The target, Armadillo repeat-containing protein 7 from Mesangiospermae, has the sequence: MKGTRRELLQTCQISHMTLITTPLCASQLNILELFLDCITEPNERLVEFGVGGICNSCVDPANASVITQCGGIPLVVQCLSSPVKNTVNYALGALYYLCNPSTKNEILKPDVHRIIRDYSAAGAVNSSFSNLANAFLDKHVNS

The starting design, a 63-residue minibinder, has the sequence: MKKKEKRKILKSTLTDIIDFIDENGIDDIEEESEDFDDFDNFKLPITIFDLIIKHLQELLKSL

Predicted complex (target, then binder):
């Protein structure tokens, strides 16, 4: 009578992702492009919203691939230098999902690698930066 | 209407929504308690974010 845990988890996961992952019909819906466009704005609240949306979208590998194809990696990397705490957190989270063997060299240029290591070492200043940076390094550099 | 003009309207509307949220203290996005040790669950708080996106999608359809 009860559904399997697998079916229940799939249903719950689809429900939570529906608005962020609404069908990305390439010609019709450009929500990911809106997020990326927001990151380019001088308004820091728009930038935070944009990179937050990118971070949430990147959980789905299909969205991560689209974001990469749209040139999102340089924009997310720029957010690492933001004075806004949430913007940095979302950028680190997004890079965690955007980084894979095919994108690793684009992301981990020497200056970006140094920035991420500096966040990793800065646990006394901000533990969320340090935790996110360490998770990135553990998965993509030290593994 | 051009795609670029539609984008400008969406960004302006988004700015107004964010300002309204900030002015009225409805913001529940202070989630320092998000579990950063489990990236599978690292997400922007969904309720307000989802409502904003849904509204922008409906606005885009009307343009």
């Amino acid at each position: 009578m009860k559904g399997t845990r697998r079916e229940l988890l799939q249903t719950c996961q689809i429900s939570h992702m529906t608005l962020i992952t609404t069908p990305l019909c390439a010609s019709q819906l450009n929500i990911l492009e809106l997020f990326l466009d927001c990151i380019t704005e001088p308004n820091e609240r728009l930038v935070e919203f944009g990179v937050g949306g990118i971070c949430n979208s990147c959980v789905d590998p299909a969205n991560a691939s689209v974001i990469t194809q749209c040139g999102g990696i340089p924009l997310v990397v720029q957010c690492l230098s933001s004075p806004v705490k949430n913007t940095v957190n979302y950028a680190l989270g997004a890079l965690y999902y955007l980084c894979n063997p095919s994108t690793k060299n684009e992301i981990l240029k020497p200056d970006v690698h140094r920035i991420i290591r500096d966040y990793s070492a800065a646990g006394a200043v901000n533990s969320s930066f340090s935790n996110l940076a360490n998770a990135f390094l553990d998965k993509h550099v030290n593994s | 209407m051009k795609k670029k003009e539609k984008r400008k309207i969406l960004k302006s509307t988004l700015t107004d929504i964010i300002d309204f949220i900030d002015e009225n203290g409805i913001d529940d996005i202070e989630e320092e308690s998000e579990d950063f040790d489990d990236f599978d669950n690292f997400k922007l708080p969904i309720t307000i974010f989802d409502l904003i996106i849904k509204h922008l999608q409906e606005l885009l359809k009307s343009l």

The site is largely helical, with a hydrophobic centre formed by target Leu34, Phe35, Leu46 and Phe49. The binder lays two helices on it, and the first also forms salt bridges with target Glu33, Asp37, Glu41 and Arg45. The binder's connecting loop reaches target Asn56, Tyr90, Ser128 and Leu132. All structures and effects described here are predicted, not measured. Each design mutates the parent, the best binder so far, and residues belong to the binder unless labelled as the target's.

Phe39Ala/Ile52Gln changes a loop residue resting on target Leu132 and a second-helix residue resting on target Phe49. Predicted binding is weaker, and the binder cannot be placed reliably. Both mutations remove hydrophobic surface, so either could be responsible.

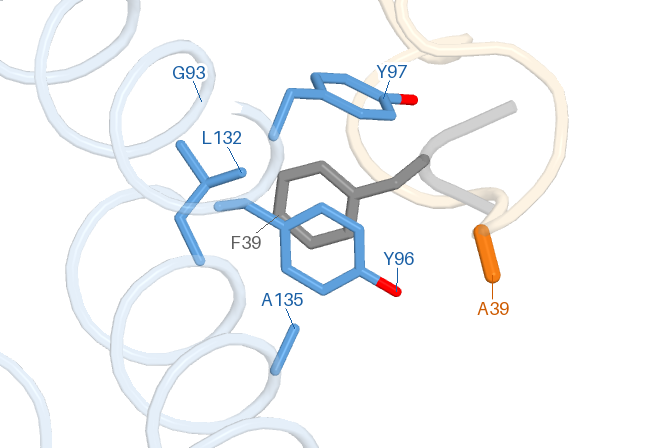
Phe39Ala is overlaid on the parent's pose near target Tyr96 and Leu132, with the old side chain gray, the new one orange and target residues blue. Only one of the repeated predictions is pictured each time, with dashes for its possible hydrogen bonds; the text goes by what most predictions agree on, which may be fewer bonds.

Ile53Trp enlarges a second-helix side chain that lies against target Phe35 and Phe49. Predicted affinity falls. No dependable binding mode emerges, perhaps because the indole is too bulky here.

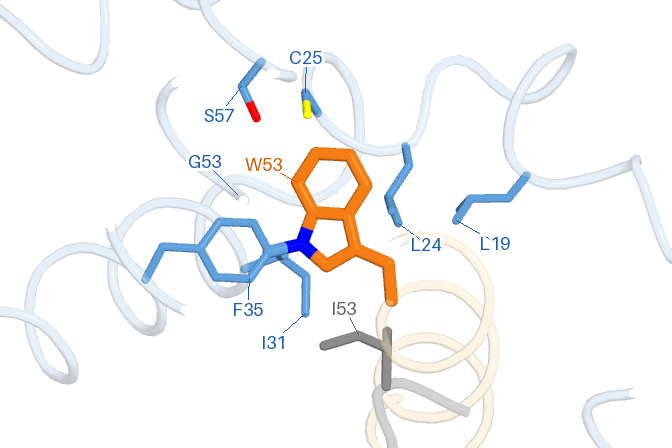
Ile53Trp is shown with target Leu19, Ile31 and Phe35.

Phe36Ser removes a loop ring that contacts target Ser128. Predicted binding is much stronger, and this design becomes the parent. Ser36 makes no lasting contact, but the binder shifts: Lys11 and Ile18 reach target Leu46 and Ile21 meets target Phe49, while some other first-helix packing is lost. The ring may have held the binder in a less favorable position.

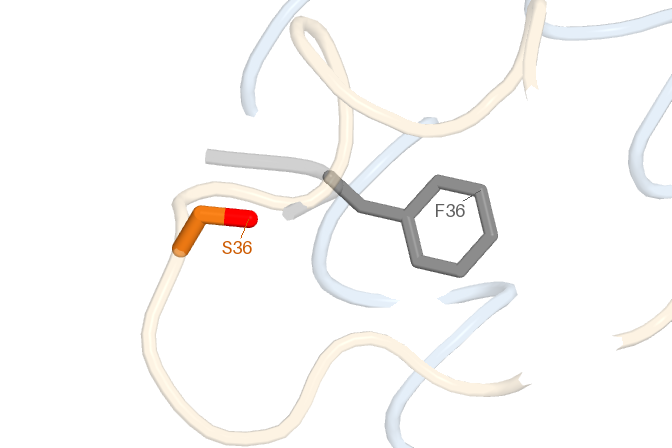
Phe36Ser is shown with no target residue close enough to draw.

Ile18Tyr/Phe49His alters both helices. Ile18 contacts target Arg45, Leu46 and Phe49, while the binder's own Phe49 covers target Phe49, Gly52, Gly53, Asn56 and Tyr90. Predicted affinity falls sharply. In a shifted pose, Tyr18 lacks the target Leu46 contact, and His49 hydrogen-bonds to the backbone of target Phe49 and Gly53. Glycines leave a flat surface that probably suits a phenyl ring better than a polar imidazole, although Tyr18 may also contribute.

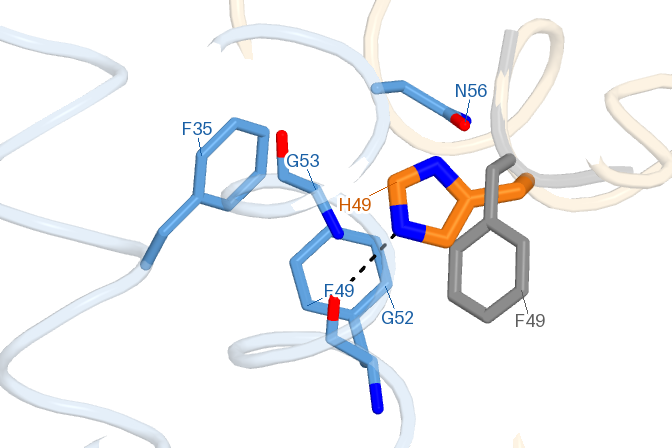
Phe49His is shown with target Phe35, Phe49 and Gly53.

In Asp22Gly/Glu30Gln/Phe39Ile, the first-helix aspartate pairs with target Arg45, the loop glutamate grazes target Asn86, and the phenylalanine now rests on target Tyr96 and Ala135. Predicted binding is far weaker. Gln30 and Ile39 keep those partners, but the salt bridge disappears and the binder moves. The lost charge pair and glycine's poor helix propensity are plausible causes.

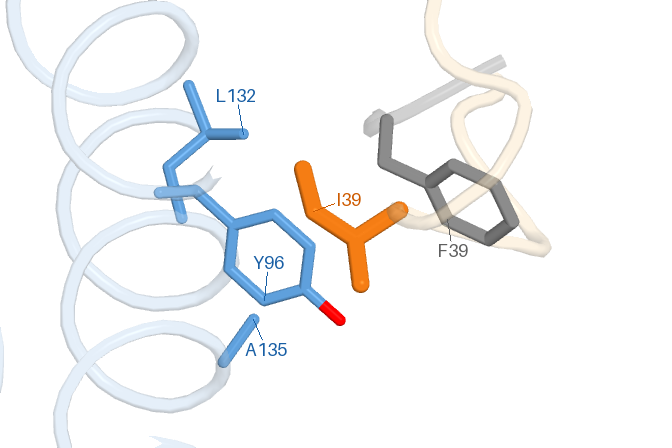
Phe39Ile is shown with target Tyr96, Leu132 and Ala135.

Lys43Ser shortens a loop residue that only brushes target Val59 and Tyr97. Predicted affinity is essentially unchanged, and the parent is retained. Ser43 has no persistent partner, suggesting that the lysine adds little in this pose.

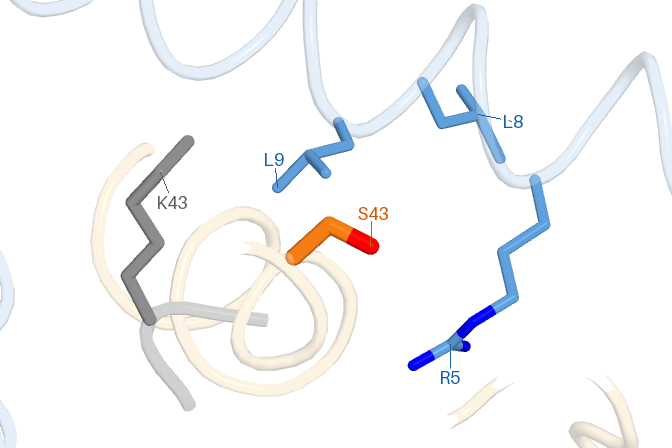
Lys43Ser is shown with target Arg5, Leu8 and Leu9.

Ile29Phe/Phe49His changes a loop residue touching target Phe49 and Tyr90, along with the ring covering the target glycines. Predicted affinity drops steeply. The pose shifts, Phe29 finds no stable contact, and His49 again bonds to the target backbone. Those bonds apparently cannot replace the packing lost at the two positions.

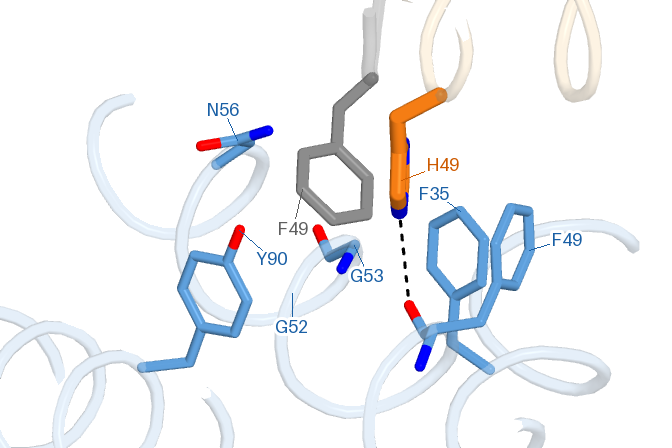
Phe49His is shown with target Phe49, Gly53 and Tyr90.

Asp22Asn/Ile46Leu/Leu60Ile neutralizes the partner of target Arg45 and alters two second-helix residues: Ile46, which skims target Asn56, and Leu60, which contacts target Ser27 and Asn30. Predicted binding is much weaker, with no reliable pose. Loss of the charge is again a candidate, though altered branching at either other position could matter.

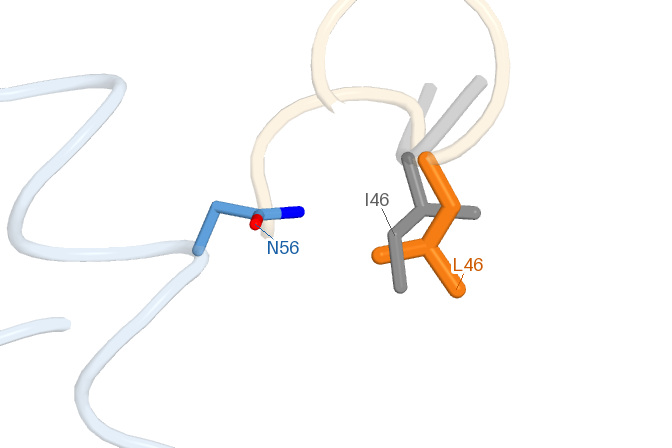
Ile46Leu is overlaid on the parent's pose beside target Asn56.

Asp22Phe/Phe39Tyr/Phe49Glu changes the residues facing target Arg45, target Tyr96 and Ala135, and the target glycines, respectively. A large fall in predicted affinity follows, and the binder's placement is uncertain. Breaking a salt bridge while putting a carboxylate in the hydrophobic centre is likely to be costly.

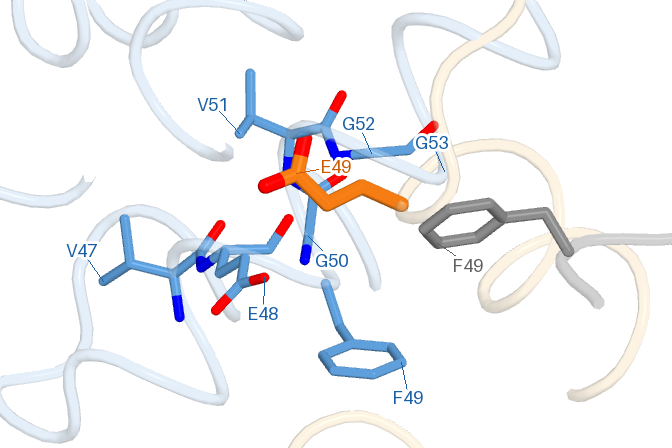
Phe49Glu is overlaid on the parent's pose near target Glu48, Phe49 and Gly53.

Glu30Asp shortens the loop side chain that grazes target Asn86. Predicted binding stays about the same, so the parent stands. The pose shifts and Asp30 holds no contact, consistent with a peripheral position.

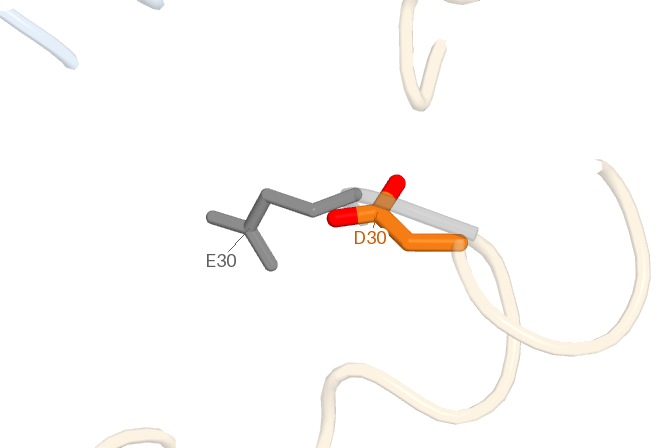
Glu30Asp is shown with no target residue within drawing range.

Lys3His/Phe39Trp replaces a first-helix lysine paired with target Glu33 and the loop ring on target Tyr96 and Ala135. Predicted binding weakens greatly. His3 loses the salt bridge, Trp39 lies on target Leu132 instead, and the shifted binder loses the contact between Ile21 and target Phe49. Either the missing charge or the added bulk could explain this.

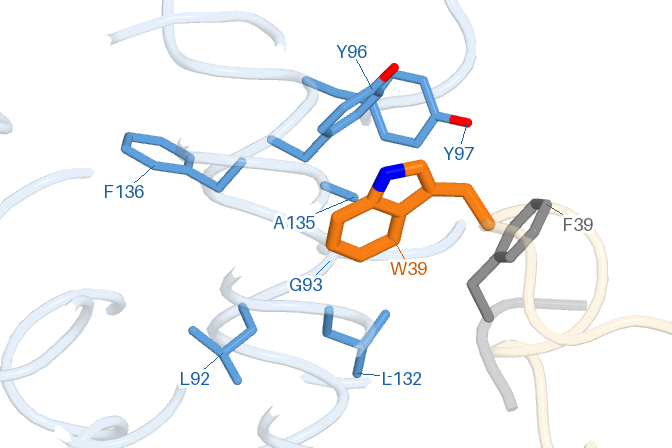
Phe39Trp is shown with target Tyr96, Leu132 and Ala135.

Asp38Gln/Phe42Tyr/Phe49Tyr changes a loop aspartate with no regular partner, a loop ring on target Gly93 and Leu132, and the ring over target Gly52 and Gly53. Predicted affinity falls. The binder adopts a different pose, in which the Tyr42 backbone bonds to target Asn86 and Tyr49 bonds to the backbone of target Phe49. Accommodating a hydroxyl at the centre may drive the rearrangement.

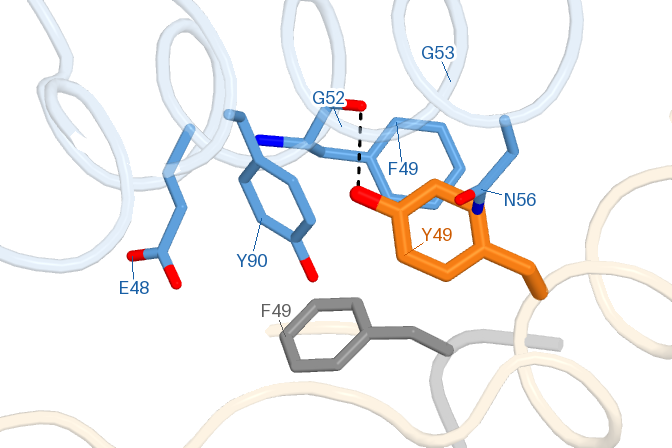
Phe49Tyr is shown with target Phe49, Gly52 and Gly53.

In Arg7Ile/Ile21Tyr/Phe42Trp, the first-helix arginine bridges target Glu33 and Asp37, the isoleucine touches target Phe49, and the loop ring contacts target Gly93 and Leu132. Predicted binding is far weaker. Ile7 still lies against the acidic patch but cannot pair with its charges, and both new aromatics lose the old partners as the pose shifts. All three losses may contribute.

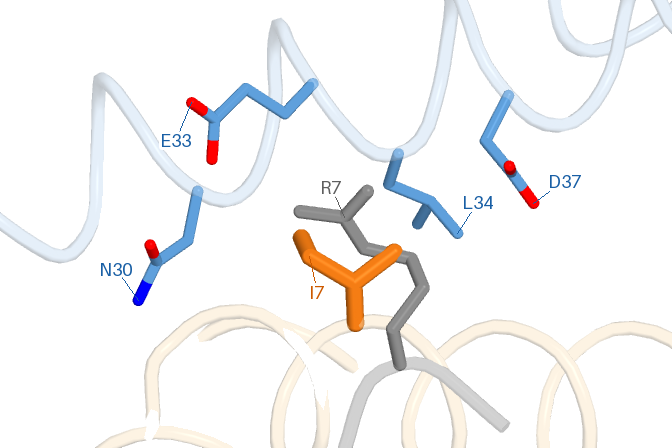
Arg7Ile is shown with target Asn30, Glu33, Leu34 and Asp37.

Phe42Tyr/Leu44Met changes the same loop ring and a nearby leucine that has no lasting contact in this parent. Predicted affinity rises, and both mutations are carried forward. In a shifted pose, Tyr42 contacts target Asn89, Ser128 and Leu132 and hydrogen-bonds to target Asn131. Met44 reaches target Phe49 and Gly52, and its backbone bonds to target Asn56. The loop appears better anchored, though the two contributions cannot be separated.

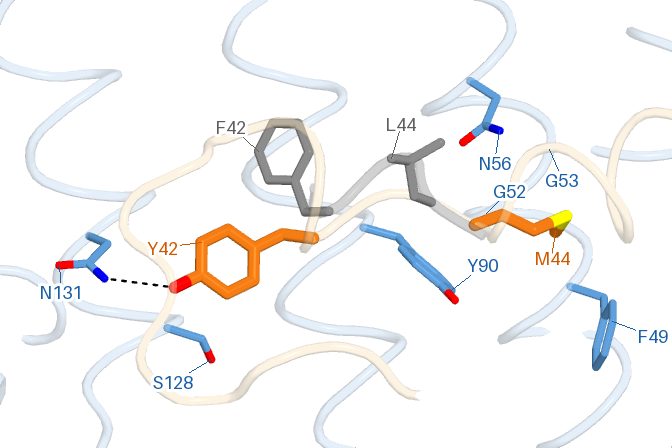
Phe42Tyr/Leu44Met is shown with target Phe49, Gly52, Asn56, Ser128 and Asn131.

Tyr42Lys/Thr47Gln replaces the tyrosine bonded to target Asn131 and a second-helix threonine without a stable partner. Predicted affinity holds roughly level, and the parent is kept. Lys42 still lies against target Asn89 and Leu132, Gln47 remains free, and Lys43 gains target Val59. The tyrosine's hydrogen bond thus seems dispensable when a long side chain preserves some packing.

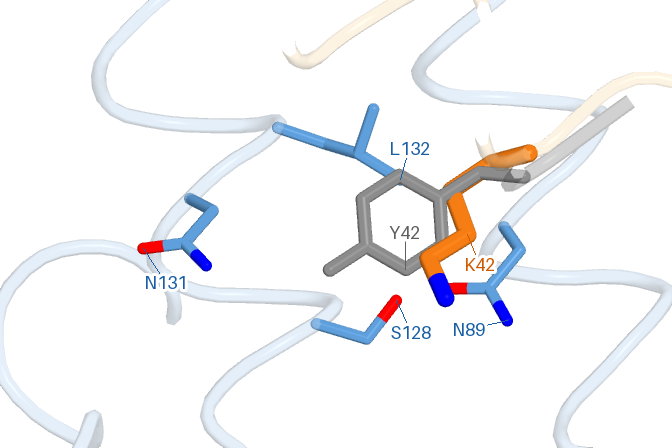
Tyr42Lys is shown with target Asn89, Asn131 and Leu132.

Ile53Trp/Leu60Met alters the second helix where Ile53 touches target Phe35 and Leu60 touches target Ser27, Asn30 and Ile31. Predicted binding is weaker. Met60 keeps the same partners, while Trp53 adds target Leu19, Gln28, Ile31 and Leu32. These contacts do not explain the decline, but it agrees with the earlier result for Ile53Trp alone.

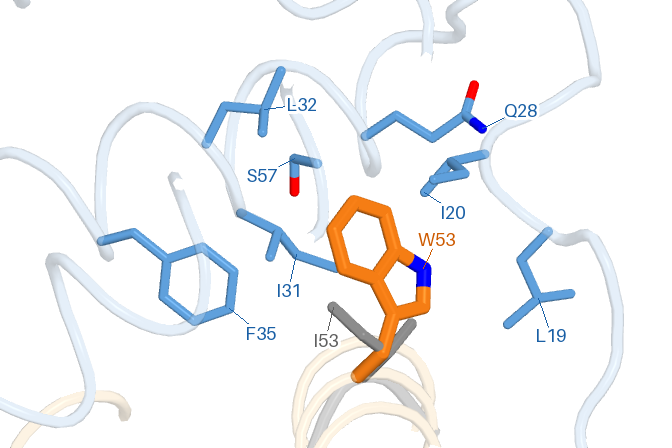
Ile53Trp is shown with target Leu19, Gln28, Ile31, Leu32 and Phe35.

Ile9Lys/Ile29Leu/Phe39Val changes two isoleucines currently without steady partners, in the first helix and the loop, and the ring on target Tyr96, Tyr97, Leu132 and Ala135. Predicted binding is stronger, making this the new parent. Lys9 stays free, Leu29 brushes target Glu48 and Asn86, and Val39 retains target Tyr96 and Leu132. New hydrogen bonds join the Ser36 backbone to target Asn131 and Asp40 to target Tyr97. The smaller valine may let the loop settle closer, but no design isolates it.

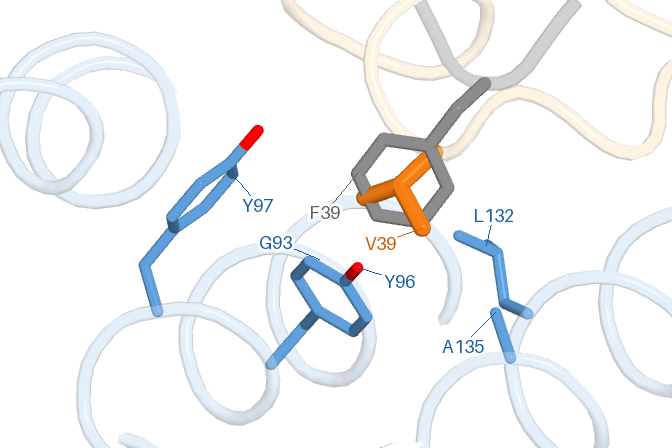
Phe39Val is shown with target Tyr96, Tyr97 and Leu132.

Phe49Gln replaces the ring that now contacts target Phe35, Gly53 and Asn56. Predicted affinity falls sharply. Gln49 hydrogen-bonds to target Asn56 but loses the packing, and Tyr42 and Lys43 also lose contacts. This single mutation supports the inference that a polar bond cannot substitute for the ring.

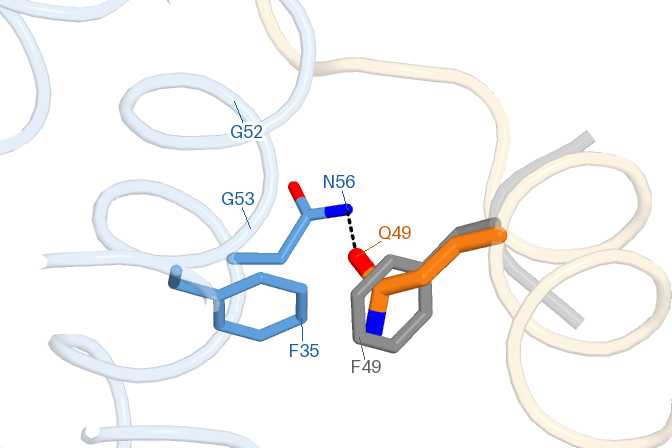
Phe49Gln is shown with target Phe35, Gly53 and Asn56.

The best design overall is Ile9Lys/Ile29Leu/Phe36Ser/Phe39Val/Phe42Tyr/Leu44Met, with a confidently modelled interface and much stronger predicted binding than the start. Its sequence is: MKKKEKRKKLKSTLTDIIDFIDENGIDDLEEESEDSDDVDNYKMPITIFDLIIKHLQELLKSL

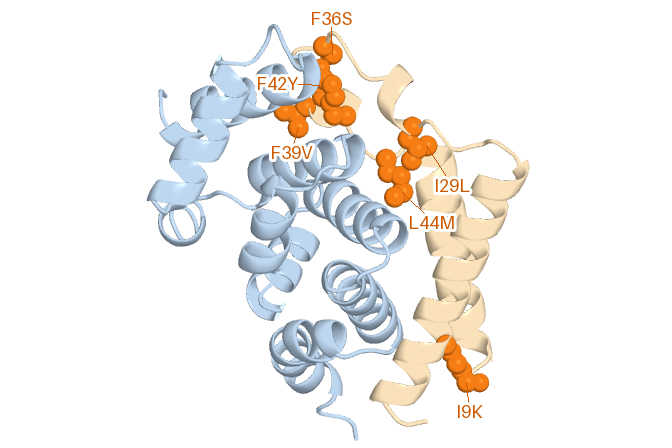
The final complex is shown with the target pale blue, the binder pale orange and side chains that differ from the start as orange spheres.

Against this target, the predictions favor a hydrophobic centre bordered by charge pairs. Binder position 49 does best as phenylalanine, against target Phe35 and Gly53, and position 53 prefers isoleucine to tryptophan. Aliphatic Ile18, Ile21, Ile52, Leu56 and Leu60 extend this surface. Along the first helix, Lys3, Arg7 and Lys11 meet target Glu33, Asp37 and Glu41, while Asp22 pairs with target Arg45. Every design that removes one of these charges has much weaker predicted binding, although each also carries other mutations.

In the loop, the predictions favor serine over phenylalanine at position 36, the clearest single gain. With less certainty, they favor valine at 39, tyrosine or lysine at 42 against target Asn89 and Leu132, and methionine at 44 reaching target Phe49. The changes to avoid are polar or charged groups at binder position 49, excess bulk at 36 or 53, and loss of the first helix's salt bridges.